Target, the AraC effector-binding domain-containing protein from Bacteria: MEPVGFVTNPEYRLVGVQRRIRLDTADWTALWNGEYAPRMADVEASGEGDACLGCYFSTGETALVDFVMGKPARADAHPAEGLVLRDVPAANYAVFECSMSEIARTWRAIYSEWFPGSGLMEDESAPCIEQFRPGCHEGSVPVRIFVPVIIPEA
Starting binder, a minibinder of 93 residues: MIEDEVEEIFKKLREARDEAAEEFPDLDTFRIPGVKVEYNGKRLIFNVFINKESKKIAVMVAVREGGKRKYYQFVAEDDEELREQLRELLEKV

Modelled complex:
Amino acid sequence: MEPVGFVTNPEYRLVGVQRRIRLDTADWTALWNGEYAPRMADVEASGEGDACLGCYFSTGETALVDFVMGKPARADAHPAEGLVLRDVPAANYAVFECSMSEIARTWRAIYSEWFPGSGLMEDESAPCIEQFRPGCHEGSVPVRIFVPVIIPEA
Amino acid sequence: MIEDEVEEIFKKLREARDEAAEEFPDLDTFRIPGVKVEYNGKRLIFNVFINKESKKIAVMVAVREGGKRKYYQFVAEDDEELREQLRELLEKV
Repeated sequence: MEPVGFVTNPEYRLVGVQRRIRLDTADWTALWNGEYAPRMADVEASGEGDACLGCYFSTGETALVDFVMGKPARADAHPAEGLVLRDVPAANYAVFECSMSEIARTWRAIYSEWFPGSGLMEDESAPCIEQFRPGCHEGSVPVRIFVPVIIPEA
Repeated sequence: MIEDEVEEIFKKLREARDEAAEEFPDLDTFRIPGVKVEYNGKRLIFNVFINKESKKIAVMVAVREGGKRKYYQFVAEDDEELREQLRELLEKV
């Protein structure tokens, strides 16, 4: 398995629904239906672009993350009550592609197979990101997974 | 000997650079696939990233030594500096 490429992203603000989730016991269907989906119209109102971003922010405890489903915030955004504005730092990312059904399998392969042999360091200051563009649910466009990595700067 | 190894690494990096630039036009930085080298009894993994606009060359090298990893990194402005930095790295390893 290899990334399709790398990108350098500037810092930006992410508007979205944030919940603290224990990854090893999470019921994602229940979380989505109960916590995230009901608020996505409000996220759209403050966000820009066609893609939704699922961002995994570290909490300092293993397997416990702040998961945000959101969008890059418009400059004039005034988010509805209950949404967060979360800073995403500038970072470099290895980019992987997969289908919707392969997301979990792809994450396992990244961290069990690719990362250990890559010779790269993870950038722990930035979140891991899942990007959902229009068409990904129908399979016409892949899901993109962004893994933050250290790339030397001049 | 060291010069031969530097040139072999550089040739691999150049070939991968040309191929990657053609296949991923929408990405602003491309990675030359990890070049694995055994040198001085150690395993080295090179990752070279080239910014398409500035042409600066960022290098990350993981050196595996007794089950531990050490990381070296540098930035080169052009291929000539890349060769020099590779030589200096291999002299340290």

The site to keep in mind lies on the target and is built from several separate stretches. One edge is the strand V4, G5, F6, V7 and T8, with E2 just before it. Near it are N92, V95 and E97, also in strands, and R144, which carries a positive charge. The rest is G117 and S118 at a helix end, the loop G119, L120 and M121, and the tail segment I150, I151, P152, E153 and A154. Much of this surface is greasy, with a few charged residues around it. The structures here are computed models, and every statement about binding rests on a predicted score for the interface, so nothing below has been measured. The starting binder has no placement on the target that the model trusts. Each variant below adds one edit to the template, the best design so far, and an edit stays only if the prediction improves.

Position 60 is in strand 4 of the binder. M60L swaps one greasy side chain for another of similar size, with a branched end. What does this variant do to predicted binding?

Result: M60L is predicted to be harmful, and the template keeps M60. Neither version is placed on the target with confidence, so there are no contacts to compare and the cause stays open.

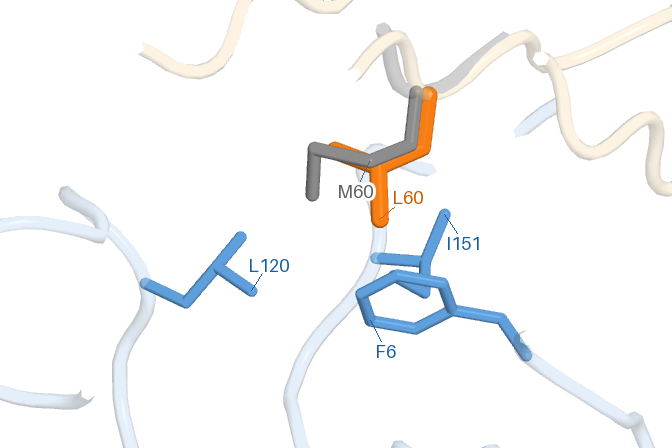
Close-up of M60L, with the old binder laid onto the new pose: old side chain gray, new one orange, and target residues F6, L120 and I151 blue. Dashes in these pictures mark polar contacts in a single prediction; the text follows the consensus of the predictions, so the two can differ.

N47 is in strand 3 of the binder. N47T replaces its amide with a smaller side chain that carries a hydroxyl. How does the variant fare?

Result: This edit is predicted to be harmful, so N47 stays. Both side chains are polar, and threonine usually sits well in a strand, so general chemistry doesn't foretell the loss. With no trusted placement before or after, the contacts can't explain it either.

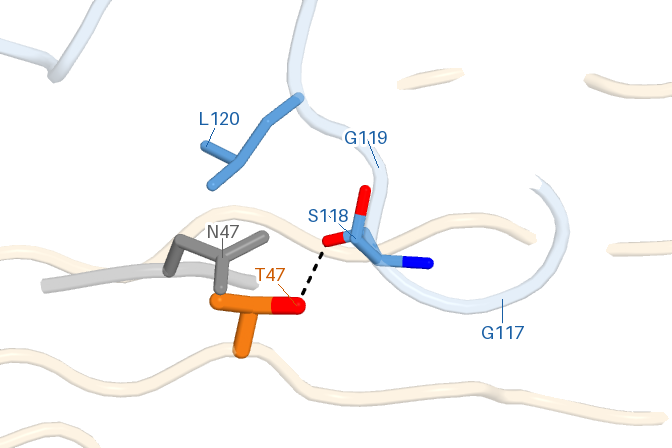
Close-up of N47T, with target residues G117, S118, G119 and L120.

Also in strand 3 is F49. F49Y keeps the aromatic ring and adds a hydroxyl to it. Does the extra polar group matter?

Result: Predicted binding suffers; the edit is harmful, and F49 is retained. The added hydroxyl may be unwelcome in a greasy setting, but that is only an inference, because neither version has a reliable position on the target.

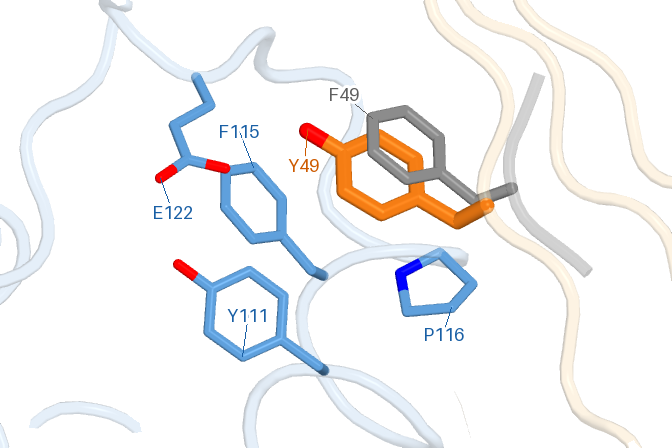
Close-up of F49Y, with the old binder laid onto the new pose and target residues Y111, F115, P116 and E122.

Y71 is in strand 5 of the binder. Y71L removes both the ring and its hydroxyl, leaving a smaller, wholly greasy side chain. What should a reader expect?

Result: The prediction is again harmful, and Y71 remains in the template. Losing the aromatic ring may be the cost, though there is still no dependable placement from which to check this.

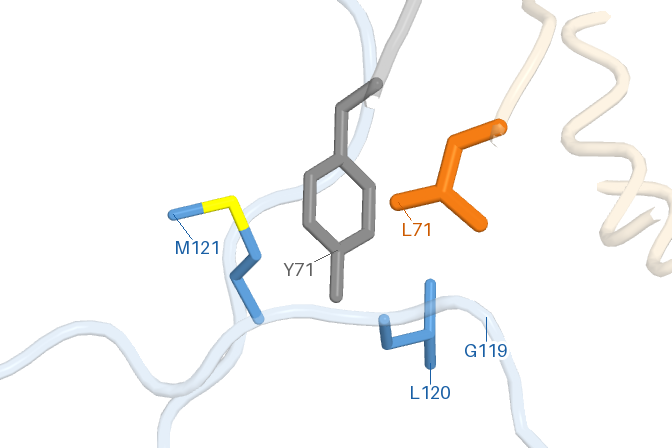
Close-up of Y71L, with target residues G119, L120 and M121.

T29 is at the start of strand 1. T29L trades a small polar side chain for a larger greasy one. Is that a good exchange here?

Result: T29L is predicted to be helpful, and it is carried forward. T29 has no trusted contacts to compare with, but L29 now rests against the target's F6. A likely reason is that leucine offers this aromatic residue more greasy surface than threonine can.

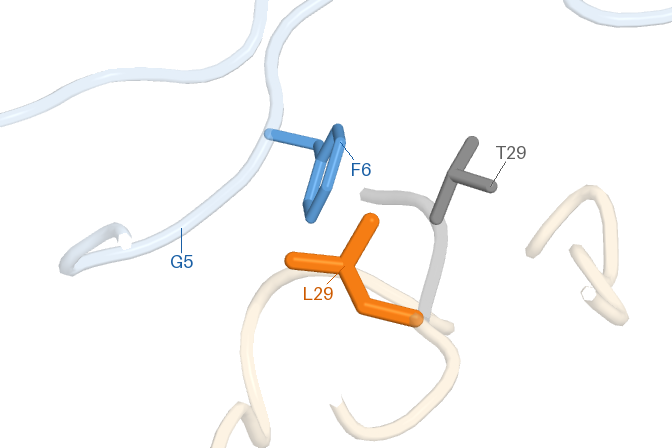
Close-up of T29L, with the old binder laid onto the new pose and target residues G5 and F6.

Next to it, in the loop before strand 1, is D28. D28N keeps the size and polarity but removes the negative charge. What happens to the template that already holds L29?

Result: It is helpful, according to the prediction, and N28 joins the template. D28 makes no lasting contact with the target, whereas N28 lies against V7 and T8, and its side chain forms a hydrogen bond to the backbone of T8. The neighboring L27 also gains contact with V95. Perhaps a neutral amide is easier to settle here than a charged acid.

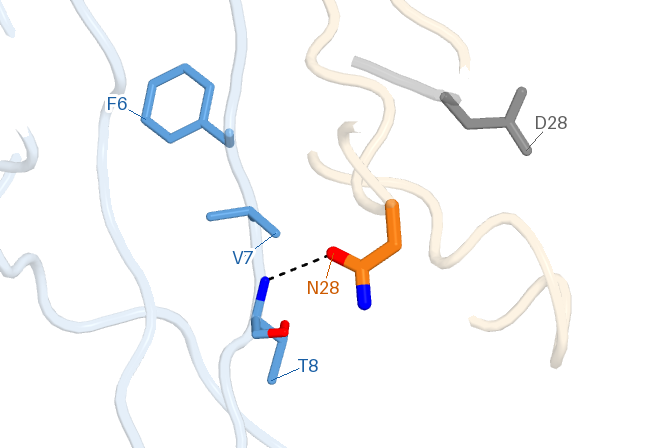
Close-up of D28N, with the old binder laid onto the new pose and target residues F6, V7 and T8.

D26 is in the same loop, and D26N makes the same chemical change two residues earlier. Does the same swap have the same effect?

Result: No, here it is predicted to be harmful, and D26 is kept. In the template, D26 forms a salt bridge with the target's R144. Asparagine has no charge with which to replace it, which probably accounts for the loss, and the variant no longer has a trusted placement.

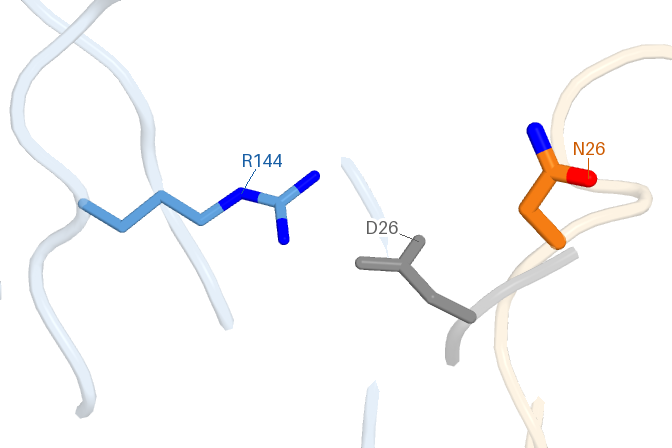
Close-up of D26N, with target residue R144.

A58 is in strand 4. A58L puts a much bulkier greasy side chain there. Does more greasy surface strengthen the interface?

Result: The edit is predicted to be very harmful, and A58 stays. The small alanine sits against the target's P152, while the leucine variant has no placement the model trusts. Leucine may simply be too large for the space, although the contacts can't prove it.

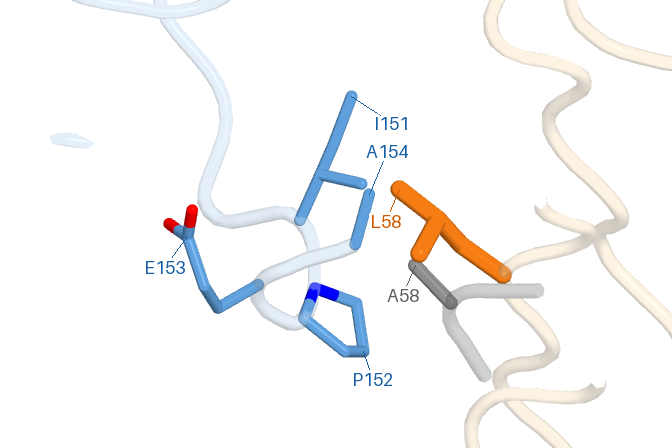
Close-up of A58L, with target residues I151, P152, E153 and A154.

L27 is in the loop before strand 1. L27I only moves the branch point of a greasy side chain. Is such a small change felt?

Result: L27I is predicted to be harmless, leaving binding about the same; with nothing gained, the template keeps L27. L27 touches V4, G5, V7 and V95, whereas I27 is seen against F6 alone. The shorter contact list would suggest a loss, so the contacts don't explain the even outcome, though the two side chains are alike in size and greasiness.

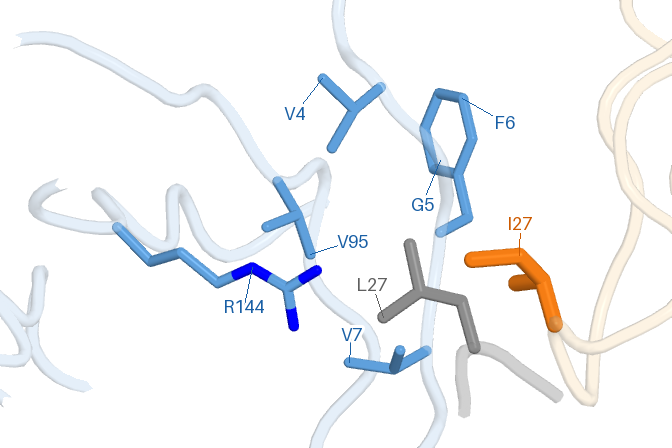
Close-up of L27I, with target residues V4, G5, F6, V7, V95 and R144.

Position 60 returns, still M60 in the template. M60V replaces a long, flexible side chain with a short one that branches close to the backbone. What does the shorter chain do?

Result: M60V is predicted to be very helpful, and V60 enters the template. M60 touches L120 and I150, and V60 keeps only L120, while L29 gains contact with N92. Counting partners at position 60 doesn't explain so large a gain. One possibility is that valine, whose shape suits strands, holds this one in better order.

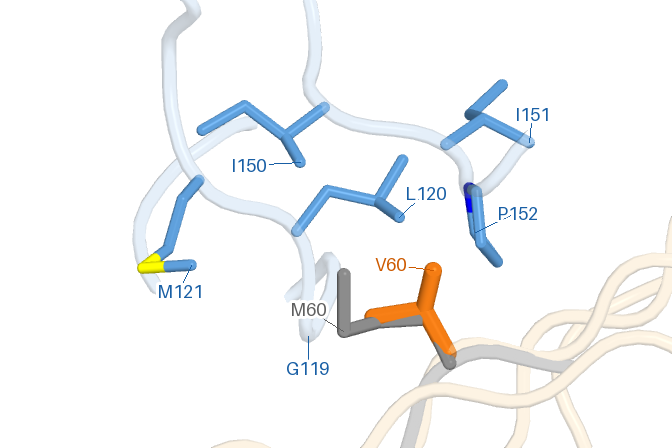
Close-up of M60V, with target residues G119, L120, M121, I150, I151 and P152.

Now V60 is the starting point, and V60H brings in a larger, polar ring. Can a polar group earn its place here?

Result: The variant is predicted to be very harmful, and V60 stays. H60 still touches L120, and its side chain even gains a hydrogen bond to the backbone of G119, but L29 loses N92. The new bond evidently doesn't make up for the change, perhaps because a polar ring fits poorly beside greasy L120.

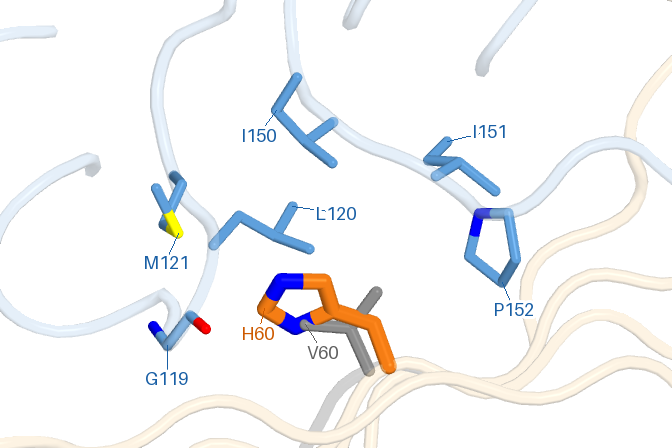
Close-up of V60H, with target residues G119, L120, M121, I150, I151 and P152.

F49 in strand 3 is tested again, this time with F49A, which cuts the side chain back to a single carbon. How much does the ring contribute?

Result: F49A is predicted to be very harmful, so F49 remains. In the template the ring lies against F6, L120 and I151, three greasy residues from separate parts of the target. Alanine is too small to fill that space, the likely reason that the trusted placement is lost.

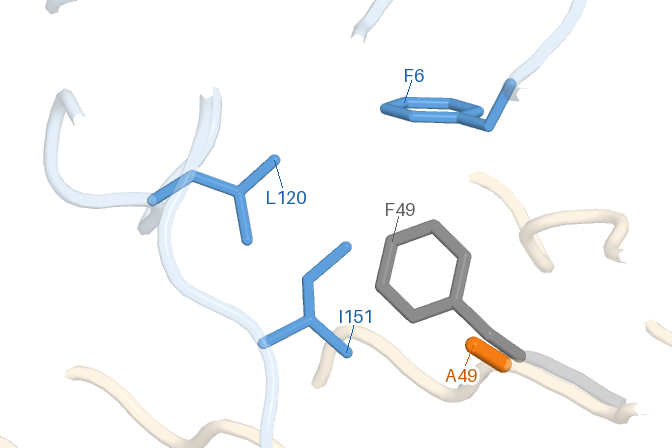
Close-up of F49A, with target residues F6, L120 and I151.

At loop position 27, L27Y offers an aromatic ring with a hydroxyl at its tip. Is this a better partner for the site than leucine?

Result: The edit is predicted to be helpful, and Y27 is carried forward. L27 touches V4, G5, V7 and V95; Y27 keeps all but V7, adds F6 and forms a hydrogen bond to R144. Elsewhere, F24 loses V4 and L29 loses V7. Tyrosine plausibly suits the spot because it is both greasy enough for the valines and polar enough for the arginine.

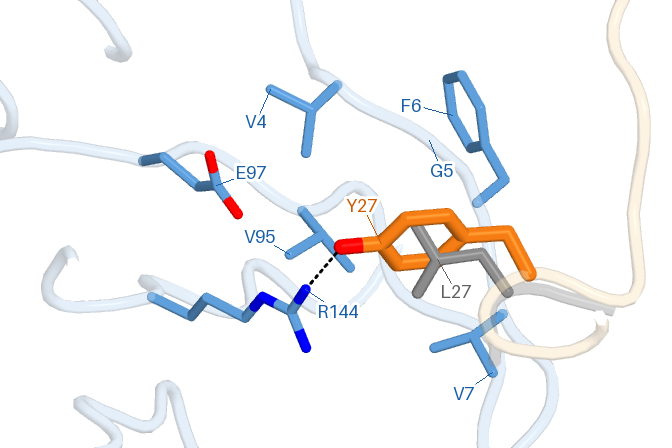
Close-up of L27Y, with target residues V4, G5, F6, V7, V95, E97 and R144.

Strand 5 comes up again with Y71R, which replaces the aromatic ring with a long, positively charged side chain. Can arginine stand in for tyrosine?

Result: Y71R is predicted to be very harmful, and the template keeps Y71. Both side chains touch M121, so that contact alone isn't what matters. Elsewhere, Y27 loses its hydrogen bond to R144, L29 loses N92 and I45 loses G119, while F24 gains V4. The missing aromatic ring is a reasonable suspect, since Y71L lacks it too.

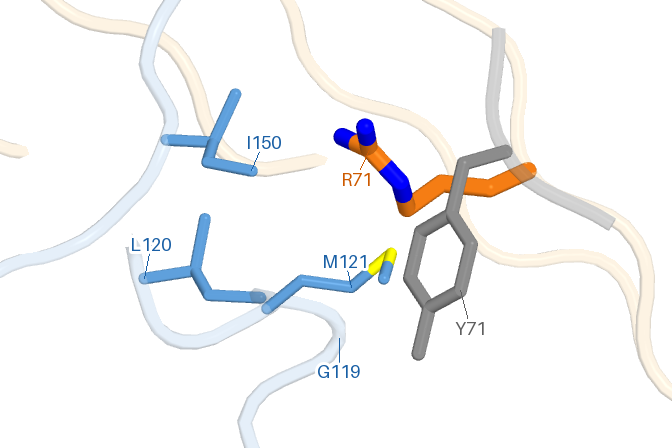
Close-up of Y71R, with target residues G119, L120, M121 and I150.

R14 is in helix 1 of the binder. R14E reverses its charge from positive to negative. Does that reach the interface?

Result: Predicted binding gets worse: the edit is harmful, and R14 stays. Neither side chain makes a lasting contact with the target, and no other contact is seen to change, so the contacts leave this result unexplained.

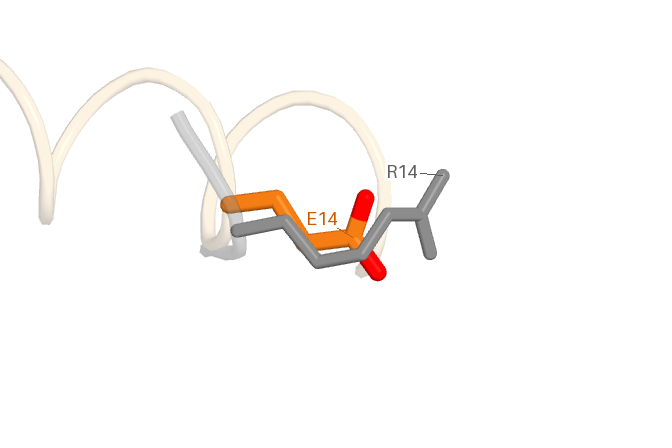
Close-up of R14E, where no target residue is close enough to be drawn.

R31 is in strand 1. R31A removes its charge and most of its length. What is that side chain worth?

Result: R31A is predicted to be harmful, and R31 is retained. R31 forms a salt bridge with the target's E2 and also lies against F6; A31 keeps only F6. Nearby, L29 loses its backbone-to-backbone hydrogen bond with F6 and its contact with N92. Losing the charge pair with E2 is the simplest explanation.

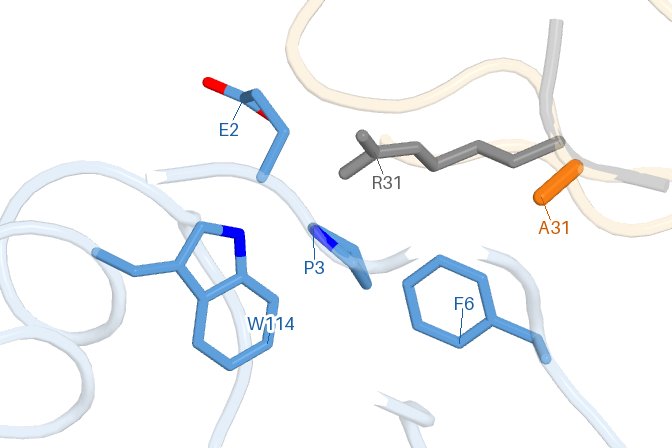
Close-up of R31A, with target residues E2, P3, F6 and W114.

R31L also removes the charge but keeps a sizeable greasy side chain. Does bulk make up for the missing charge?

Result: It doesn't, as R31L is predicted to be very harmful and R31 stays. L31 still touches F6 but has no salt bridge with E2. F24 gains V4 and Y27 gains V7, while N28 loses its packing against T8 and L29 loses N92. As with alanine, the lost charge is the likely problem, and greasy bulk offers no rescue.

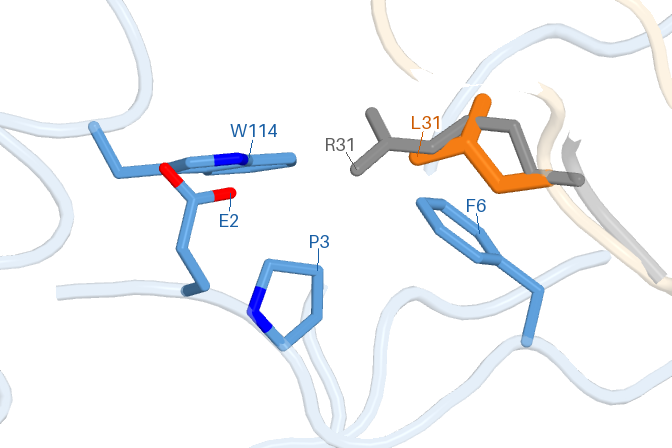
Close-up of R31L, with target residues E2, P3, F6 and W114.

The best design overall is therefore the variant that gained L27Y, which also carries T29L, D28N and M60V. It is predicted to be far better than the starting binder, and its placement on the target is now a confident one.

Final binder: MIEDEVEEIFKKLREARDEAAEEFPDYNLFRIPGVKVEYNGKRLIFNVFINKESKKIAVVVAVREGGKRKYYQFVAEDDEELREQLRELLEKV

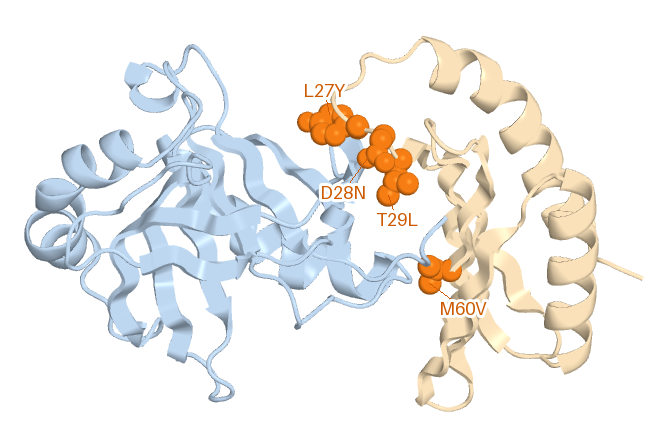
The whole final complex, with the target pale blue, the binder pale orange, and the side chains that differ from the start shown as orange spheres.

What does this target want from a binder? Along its V4 to T8 strand, the predictions favor a run of varied side chains. Position 26 should be acidic to pair with R144. Position 27 accepts leucine or isoleucine equally, but tyrosine does better. Position 28 prefers neutral asparagine to aspartate, and position 29 prefers leucine to threonine. Position 31 needs arginine, facing E2; neither a small nor a greasy replacement serves.

Around L120 and the tail segment, the predictions favor phenylalanine at 49, with alanine costing much more than tyrosine. They favor valine at 60 over methionine, while histidine is a poor choice there, and alanine at 58, where leucine fails badly. Tyrosine at 71 beats both leucine and arginine. Asparagine at 47 beats threonine, and in the final model it bonds to the backbone of S118 and touches L120.

The things to avoid are losing the charges that face R144 and E2, adding bulk at 58, and putting a polar ring at 60. Some doubt remains: the early tests at 47, 49, 60 and 71 had no trusted placement behind them, and the penalty at R14, away from the target, has no explanation in the contacts.